# Recognition of a mycobacterial acyl carrier protein by a helical minibinder

Target, an acyl carrier protein from Mycobacteriaceae: MTSFPAVSQAVLSILRDDLNVDVTRVTPDARLVDDVGMDSVAFAVGMVAIEERLGVSLSEEELLTCETVGELQAAIAAKSTDE

Starting minibinder: SAKNRRRKRFFKGLFEEVARESIPQAERELAELRRAIAKARGEARRFFEELEIIWEEVIAQAKRERGINN

In silico complex, binder last:
């Protein structure tokens, strides 16, 4: 799962399945905190889920720089194709 | 591991900001973490259990600093 469409879908599945987010209205422009409503727990659970499901370990700095869902998807995709 | 130590430190810092702004909100987030622990398994569960210990102390410290722990 290394293509951006596959990563994009996997991130939405994590939001839905691991974080219990209603993803029906989530777009790449949605802000993780202000629109999706992620809190400290959501970030911790999400980081672990990304590592477990996608094999991608985002650094704390990489996570902090993601403001939107699309930025998170792009950061994960970049780490997935870096090999 | 060194990665898990860095992650624990990072999420401790985020949670300290939450507790500084609102202890009731910090308590709600700790309850959410406990629910996540109940669903987690393996290494993820152990990591979240370590966070739980840290977050309990963050709340306790915030209460001491504000004189709320009466």
């Amino acid at each position: 799962m290394t293509s951006f469409p596959a990563v994009s879908q996997a991130v939405l599945s994590i939001l839905r399945d691991d974080l219990n987010v209603d993803v029906t209205r989530v777009t790449p422009d949605a802000r993780l905190v202000d629109d999706v409503g992620m809190d400290s727990v959501a970030f911790a659970v999400g980081m672990v889920a990304i590592e477990e499901r996608l094999g991608v370990s985002l650094s704390e700095e990489e996570l902090l720089t993601c403001e939107t869902v699309g930025e998170l998807q792009a950061a994960i995709a970049a780490k997935s194709t870096d090999e | 591991s060194a990665k898990n130590r860095r992650r624990k430190r990072f999420f401790k810092g985020l949670f300290e900001e939450v507790a500084r702004e609102s202890i009731p909100q910090a308590e709600r987030e700790l309850a959410e973490l406990r629910r996540a622990i109940a669903k987690a398994r393996g290494e993820a569960r152990r990591f979240f259990e370590e966070l739980e210990i840290i977050w309990e102390e963050v709340i306790a410290q915030a209460k001491r600093e504000r004189g709320i722990n009466n």

The site combined a hydrophobic helical surface, running from target Val41 to Val48, with acidic residues around it, including Asp39, Glu51 and Glu60. All three binder helices contributed contacts. Each candidate was made by mutating the best binder so far, called the parent. All structures and outcomes described here were computed, and none was measured in an experiment.

## p.Phe11Met + p.Leu14Ser + p.Trp55Gln

Binder Phe11 packed against target Phe43, Ala44 and Met47. Leu14 grazed target Ser40, and Trp55 lay against target Ser40 and Val41. Incorporating these mutations was predicted to reduce affinity sharply. No reliable complex emerged, perhaps because so much hydrophobic bulk was removed at once.

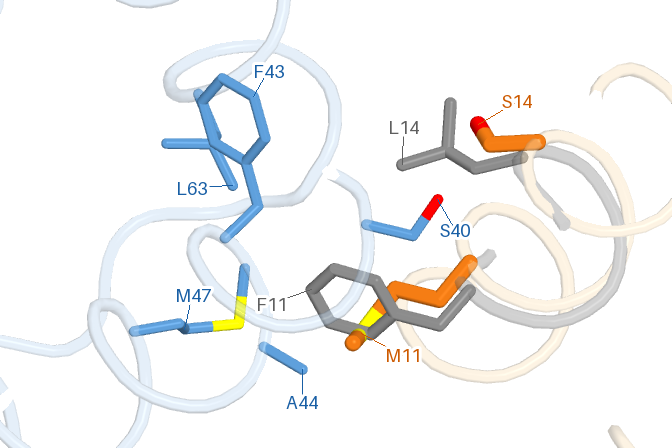
p.Phe11Met + p.Leu14Ser overlaid on the parent's pose near target Ser40, Phe43, Ala44 and Met47, with old side chains gray, new ones orange and target residues blue. These views use one predicted model apiece and draw its polar contacts as dashes; the description keeps to bonds found in a majority of the models.

## p.Lys3Glu + p.Leu14Phe + p.Glu29Met

Binder Lys3 formed a salt bridge with target Glu51 and a hydrogen bond to Ser57. Leu14 brushed target Ser40, while Glu29 hydrogen-bonded to it and touched target Asp39 and Val41. According to the structural model, this combination greatly decreased binding. The pose became uncertain. Charge reversal beside target Glu51 and loss of the hydrogen-bonding carboxylate were both plausible causes.

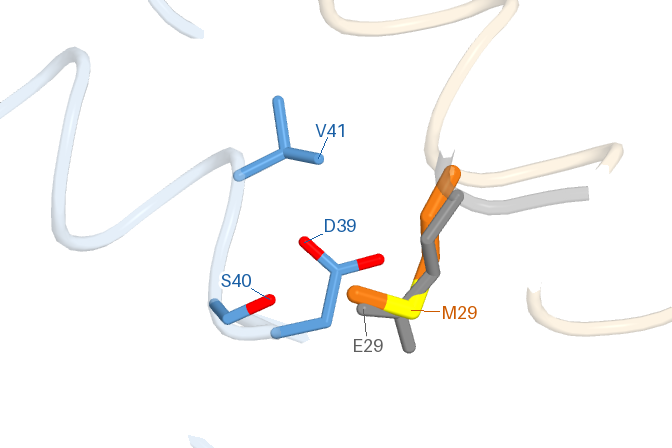
p.Glu29Met beside target Asp39, Ser40 and Val41.

## p.Arg7His + p.Phe10Leu + p.Phe11Pro

Binder Arg7 touched target Met47, paired with Glu51 and made a backbone hydrogen bond with Glu60. Phe10 lay against target Glu60 and Leu64, and Phe11 covered the patch around target Ala44. The variant was predicted to bind far less tightly than the parent, and it could not be placed reliably. Histidine lacks arginine's reach and dependable charge, and proline may have distorted the first helix.

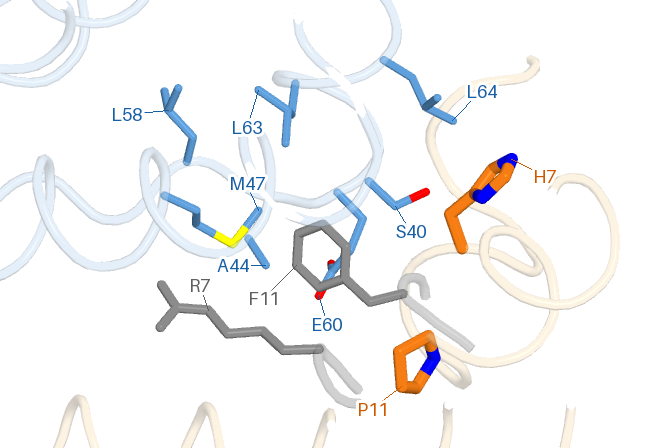
p.Phe11Pro + p.Arg7His overlaid on the parent's pose near target Ala44, Met47 and Glu60.

## p.Phe48Tyr + p.Glu50Leu

Binder Phe48 rested on target Val45 and Val48, whereas Glu50 had no persistent target contact. When modeled, the pair appeared to impair binding severely. No dependable pose remained to show whether the added hydroxyl or the lost charge mattered more.

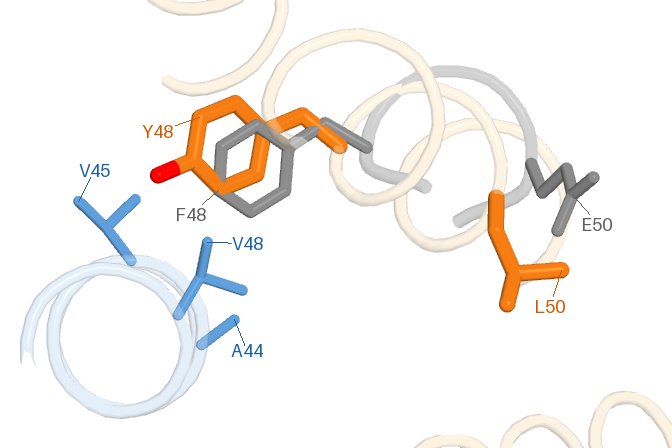
p.Phe48Tyr + p.Glu50Leu overlaid on the parent's pose near target Ala44, Val45 and Val48.

## p.Phe10Val + p.Glu50Leu

Binder Phe10 contacted target Glu60 and Leu64, and Glu50 lay outside the interface. Incorporating valine and leucine was expected to cut affinity steeply. The binder again had no clear placement. The shared p.Glu50Leu came under suspicion, although it was never tried alone and its contacts offered no explanation.

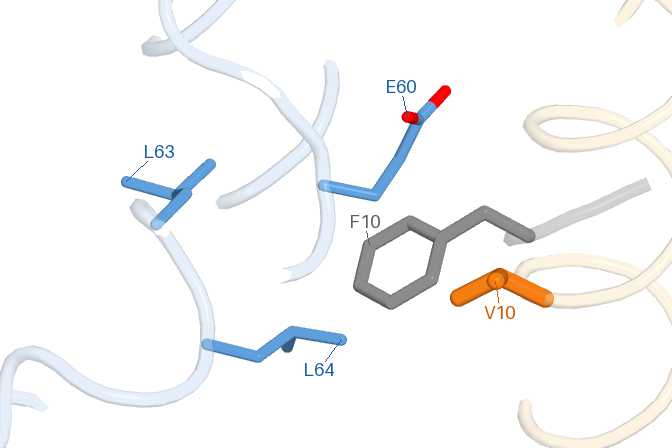
p.Phe10Val beside target Glu60, Leu63 and Leu64.

## p.Lys3His + p.Glu29His + p.Phe47Leu

Binder Lys3 paired with target Glu51, Glu29 hydrogen-bonded to target Ser40, and Phe47 packed against target Val48. According to the model, these mutations weakened binding greatly, leaving the docking unresolved. Polar anchors on both sides of the site may have been disturbed along with the packing between them.

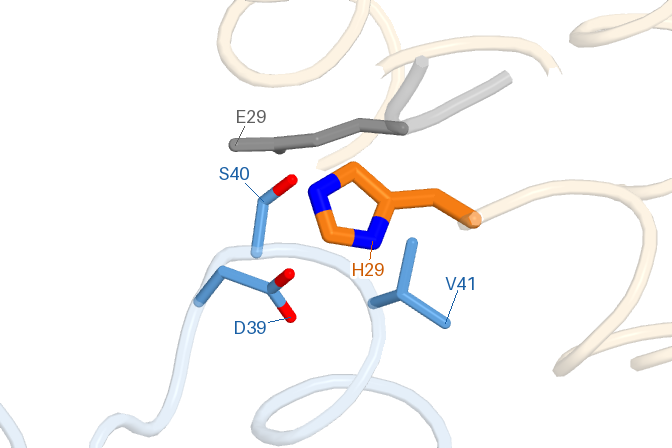
p.Glu29His beside target Asp39, Ser40 and Val41.

## p.Ala36Val + p.Phe47His

Binder Ala36 only skimmed target Val45, while Phe47 leaned on target Val48. The resulting complex was predicted to be much weaker than the parent's, and its geometry was uncertain. A polar imidazole may have suited the target valine poorly, and β-branched valine is less favorable in a helix than alanine.

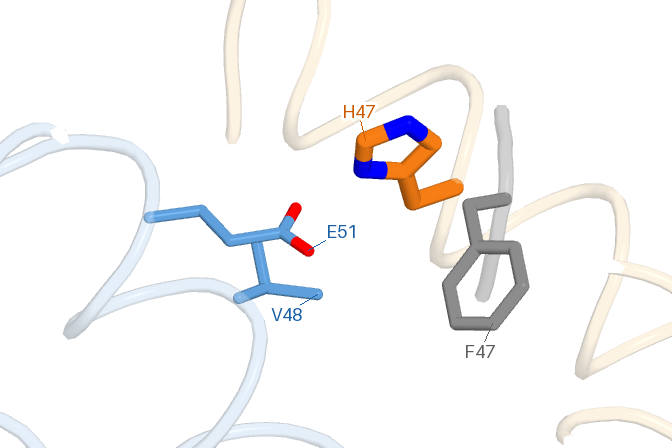
p.Phe47His beside target Val48 and Glu51.

## p.Trp55Leu + p.Glu57Gln + p.Ile68Leu

Binder Trp55 packed against target Ser40 and Val41. Neither Glu57 nor the loop residue Ile68 made lasting target contacts. The modeled combination appeared to enhance binding, and it became the parent.

None of the new side chains steadily touched the target. Instead, binder Phe15 settled against target Ser40, Leu33 met target Val41, and Glu29 gained a hydrogen bond to that valine's backbone. Binder Lys3 lost its bond to target Ser57. Removing the bulky indole may have let its neighbors approach, and losing an acidic charge may have suited this acidic target, but the effects were not separated.

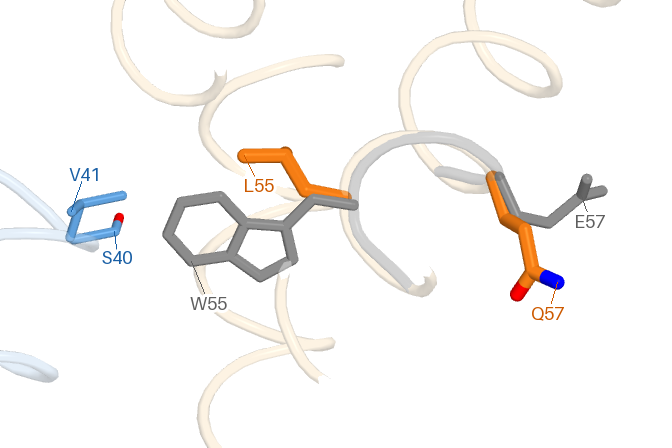
p.Trp55Leu + p.Glu57Gln with target Ser40 and Val41.

## p.Glu32Gly + p.Phe48Tyr

Binder Glu32 touched target Val41 and sat near the like charge of Asp39. Phe48 covered target Val45 and Val48. Incorporating both mutations was predicted to leave affinity about the same, so the parent was retained.

Tyr48 kept the ring's contacts, suggesting that the hydroxyl was tolerable in this background. Gly32 hardly reached target Val41, but binder Glu29 now packed there. Relief of charge repulsion may have offset the loss of a side chain.

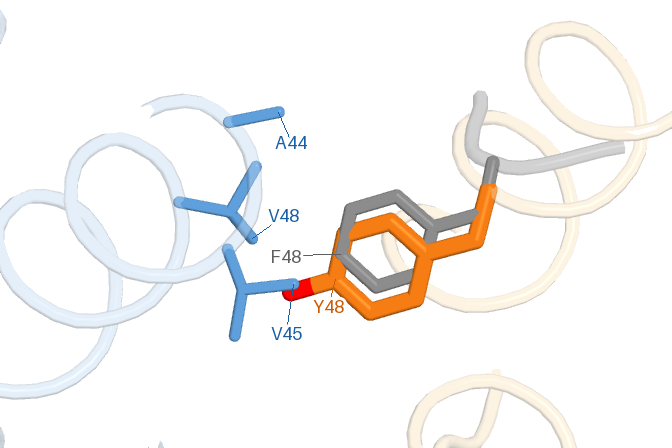
p.Phe48Tyr beside target Ala44, Val45 and Val48.

## p.Phe15Met + p.Leu33Val

Binder Phe15 lay against target Ser40, and Leu33 against target Val41. According to the structural model, the pair decreased binding.

Met15 only brushed those target residues, while Val33 stayed on target Val41. Binder Glu29 gained packing against that valine but lost its hydrogen bonds to the backbone of target Ser40 and Val41. The larger original side chains probably helped position the carboxylate.

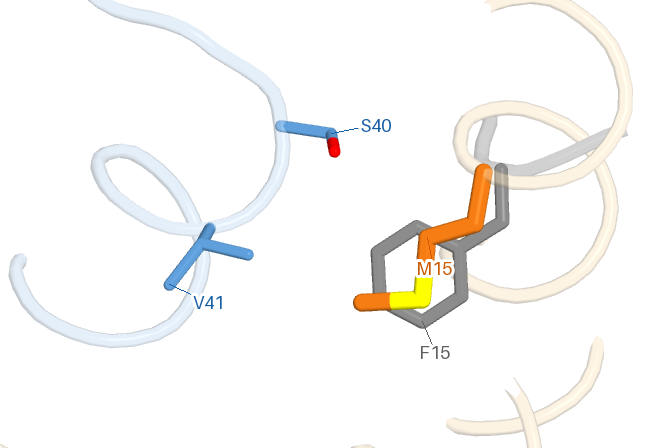
p.Phe15Met beside target Ser40 and Val41.

## p.Arg6Asn + p.Phe10Val + p.Phe11Tyr

Binder Arg6 grazed target Glu60, Phe10 contacted target Glu60, Leu63 and Leu64, and Phe11 sat on target Phe43, Ala44 and Met47. This variant was predicted to bind less tightly than the parent.

Asn6 made no lasting contact, and Val10 reached only target Glu60, which binder Arg7 now also touched. Tyr11 lay against target Ala44 and Glu60, having left Phe43 and Met47. Its hydroxyl may have drawn the ring off the hydrophobic patch, although the accompanying mutations could also have contributed.

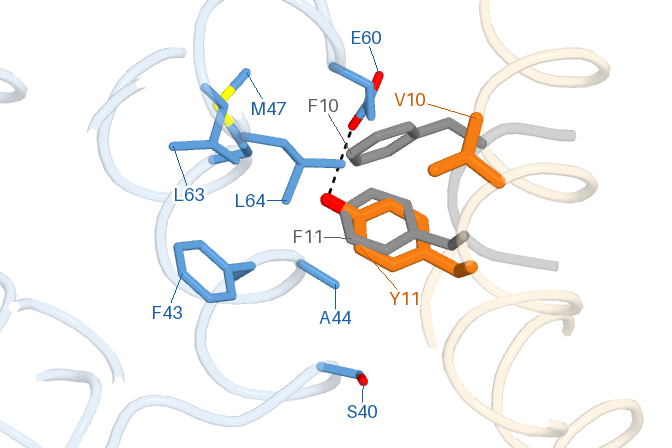
p.Phe11Tyr + p.Phe10Val near target Phe43, Ala44, Met47, Glu60 and Leu64.

## p.Arg7Gln + p.Phe11Asn + p.Glu29Leu

Binder Arg7 paired with target Glu51, Phe11 covered the patch around target Ala44, and Glu29 bonded to the backbone of target Ser40 and Val41. In the model, these replacements appeared to impair binding drastically. No credible pose was found, probably because a salt bridge, aromatic packing and backbone recognition were all given up together.

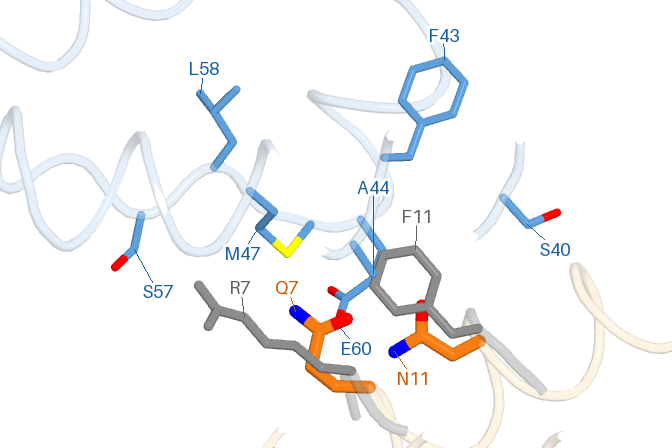
p.Phe11Asn + p.Arg7Gln overlaid on the parent's pose near target Phe43, Ala44, Met47 and Glu60.

## p.Phe10Val + p.Ile54Ala

Binder Phe10 packed against target Glu60, Leu63 and Leu64, while Ile54 had no steady contact with the target. Incorporating these smaller residues was predicted to boost affinity, and both were carried forward.

Val10 touched only target Glu60, and Ala54 stayed clear of the interface. Binder Arg7 gained packing and a salt bridge with target Glu60, plus a hydrogen bond to Ser57. Removing the ring may have made room for the arginine. Since p.Phe10Val had also appeared in poorer candidates, its value seemed to depend on the accompanying mutations.

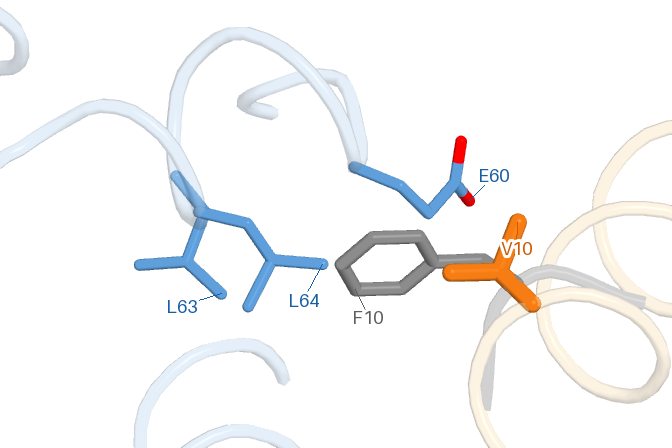
p.Phe10Val beside target Glu60, Leu63 and Leu64.

## p.Arg7Pro + p.Ala44Ile

Binder Arg7 now engaged target Met47, Glu51, Ser57 and Glu60. Binder Ala44 lightly touched target Val48 and Glu52. According to the model, the two mutations decreased binding greatly.

The binder adopted a different pose, with Pro7 off the target and Ile44 against target Leu63. Loss of the arginine's network, together with proline in a helix, probably undermined the original arrangement.

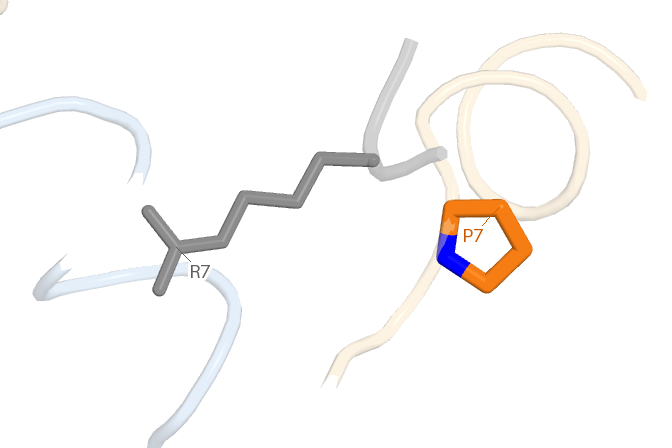
p.Arg7Pro with the parent overlaid on the new pose and no target residue near enough to draw.

## p.Gln25Val + p.Leu33Thr

Binder Gln25 skimmed target Asp39, and Leu33 packed against target Val41. The variant's complex was predicted to be far weaker than the parent's, with no trustworthy pose. Shorter, polar threonine may have covered the target valine poorly, and both β-branched replacements could have destabilized the second helix.

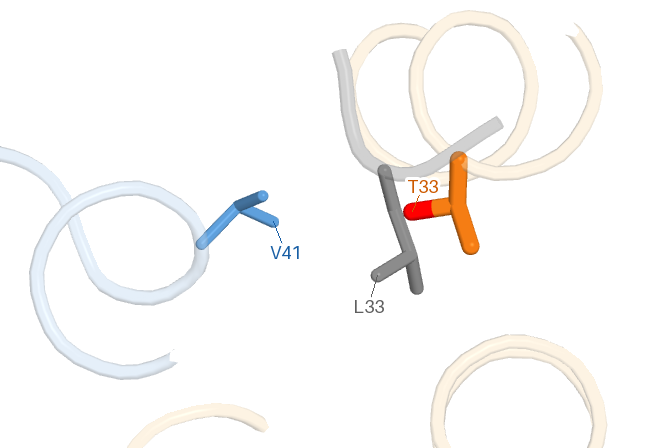
p.Leu33Thr beside target Val41.

## p.Val10Arg + p.Asn69Pro

Binder Val10 touched target Glu60, while the loop residue Asn69 made no stable target contact. This modeled pair appeared to enhance binding, and both mutations were kept.

Arg10 packed along target Glu60, Glu61 and Leu64 and formed a salt bridge with Glu61. Binder Arg6 now lay against target Glu60, while Arg7 lost its salt bridge there and gained a hydrogen bond to the backbone of target Leu58. Pro69 remained outside the interface. Arginine's long aliphatic stem and charged tip likely suited this mixed surface, though its contribution was not isolated.

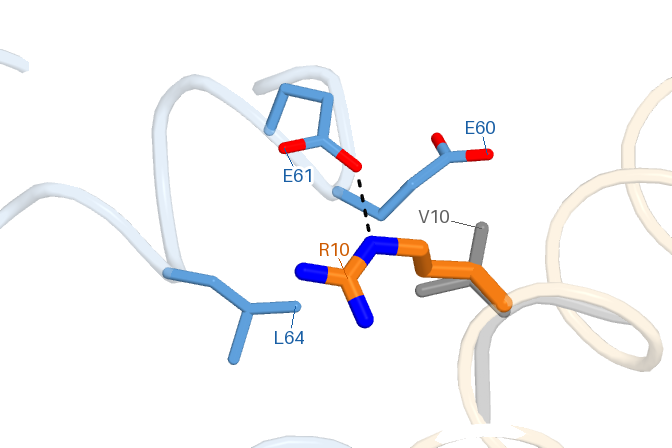
p.Val10Arg beside target Glu60, Glu61 and Leu64.

## The resulting binder

The last candidate was the best overall: SAKNRRRKRRFKGLFEEVARESIPQAERELAELRRAIAKARGEARRFFEELEIALEQVIAQAKRERGLPN

It carried p.Phe10Arg + p.Ile54Ala + p.Trp55Leu + p.Glu57Gln + p.Ile68Leu + p.Asn69Pro. Its interface was modeled with confidence, and it was predicted to bind far better than the starting design.

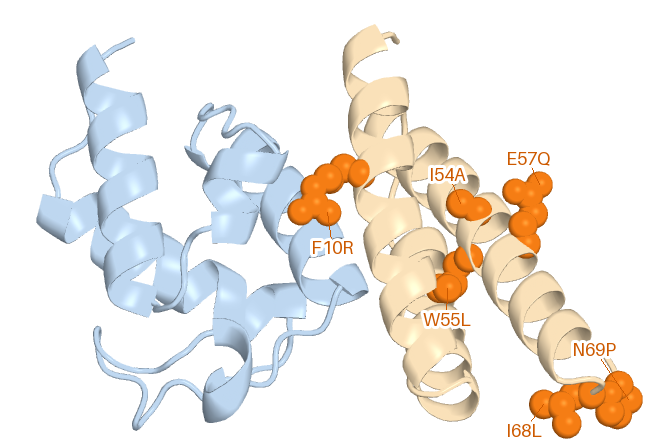
The final complex, with the target pale blue, the binder pale orange and side chains that differ from the start shown as orange spheres.

## What the target wants from a binder

The predictions favored a hydrophobic center. Binder Phe11 covered target Phe43, Ala44 and Met47, while the rings of binder Phe47 and Phe48 covered target Val45, Met47 and Val48. Tyrosine appeared tolerable at position 48 in one background. Binder Leu14, Phe15 and Leu33 supplied nonpolar bulk around target Ser40 and Val41.

Along the acidic rim, the models favored long, basic side chains: binder Lys3 and Arg7 for target Glu51, Arg6 for Glu60, and Arg10 for Glu61. On the other side, they favored keeping binder Glu29, whose hydrogen bonds to target Ser40 and the Val41 backbone seemed to outweigh repulsion from Asp39.

The predictions argued against proline in the first helix, polar replacements at binder positions 11, 33 and 47, and removal of the charges at 3, 7 and 29, although all were tried only in combinations. Bulk was not always useful, since the favored designs gave up the aromatic rings at binder positions 10 and 55 while neighboring residues gained contacts with the target.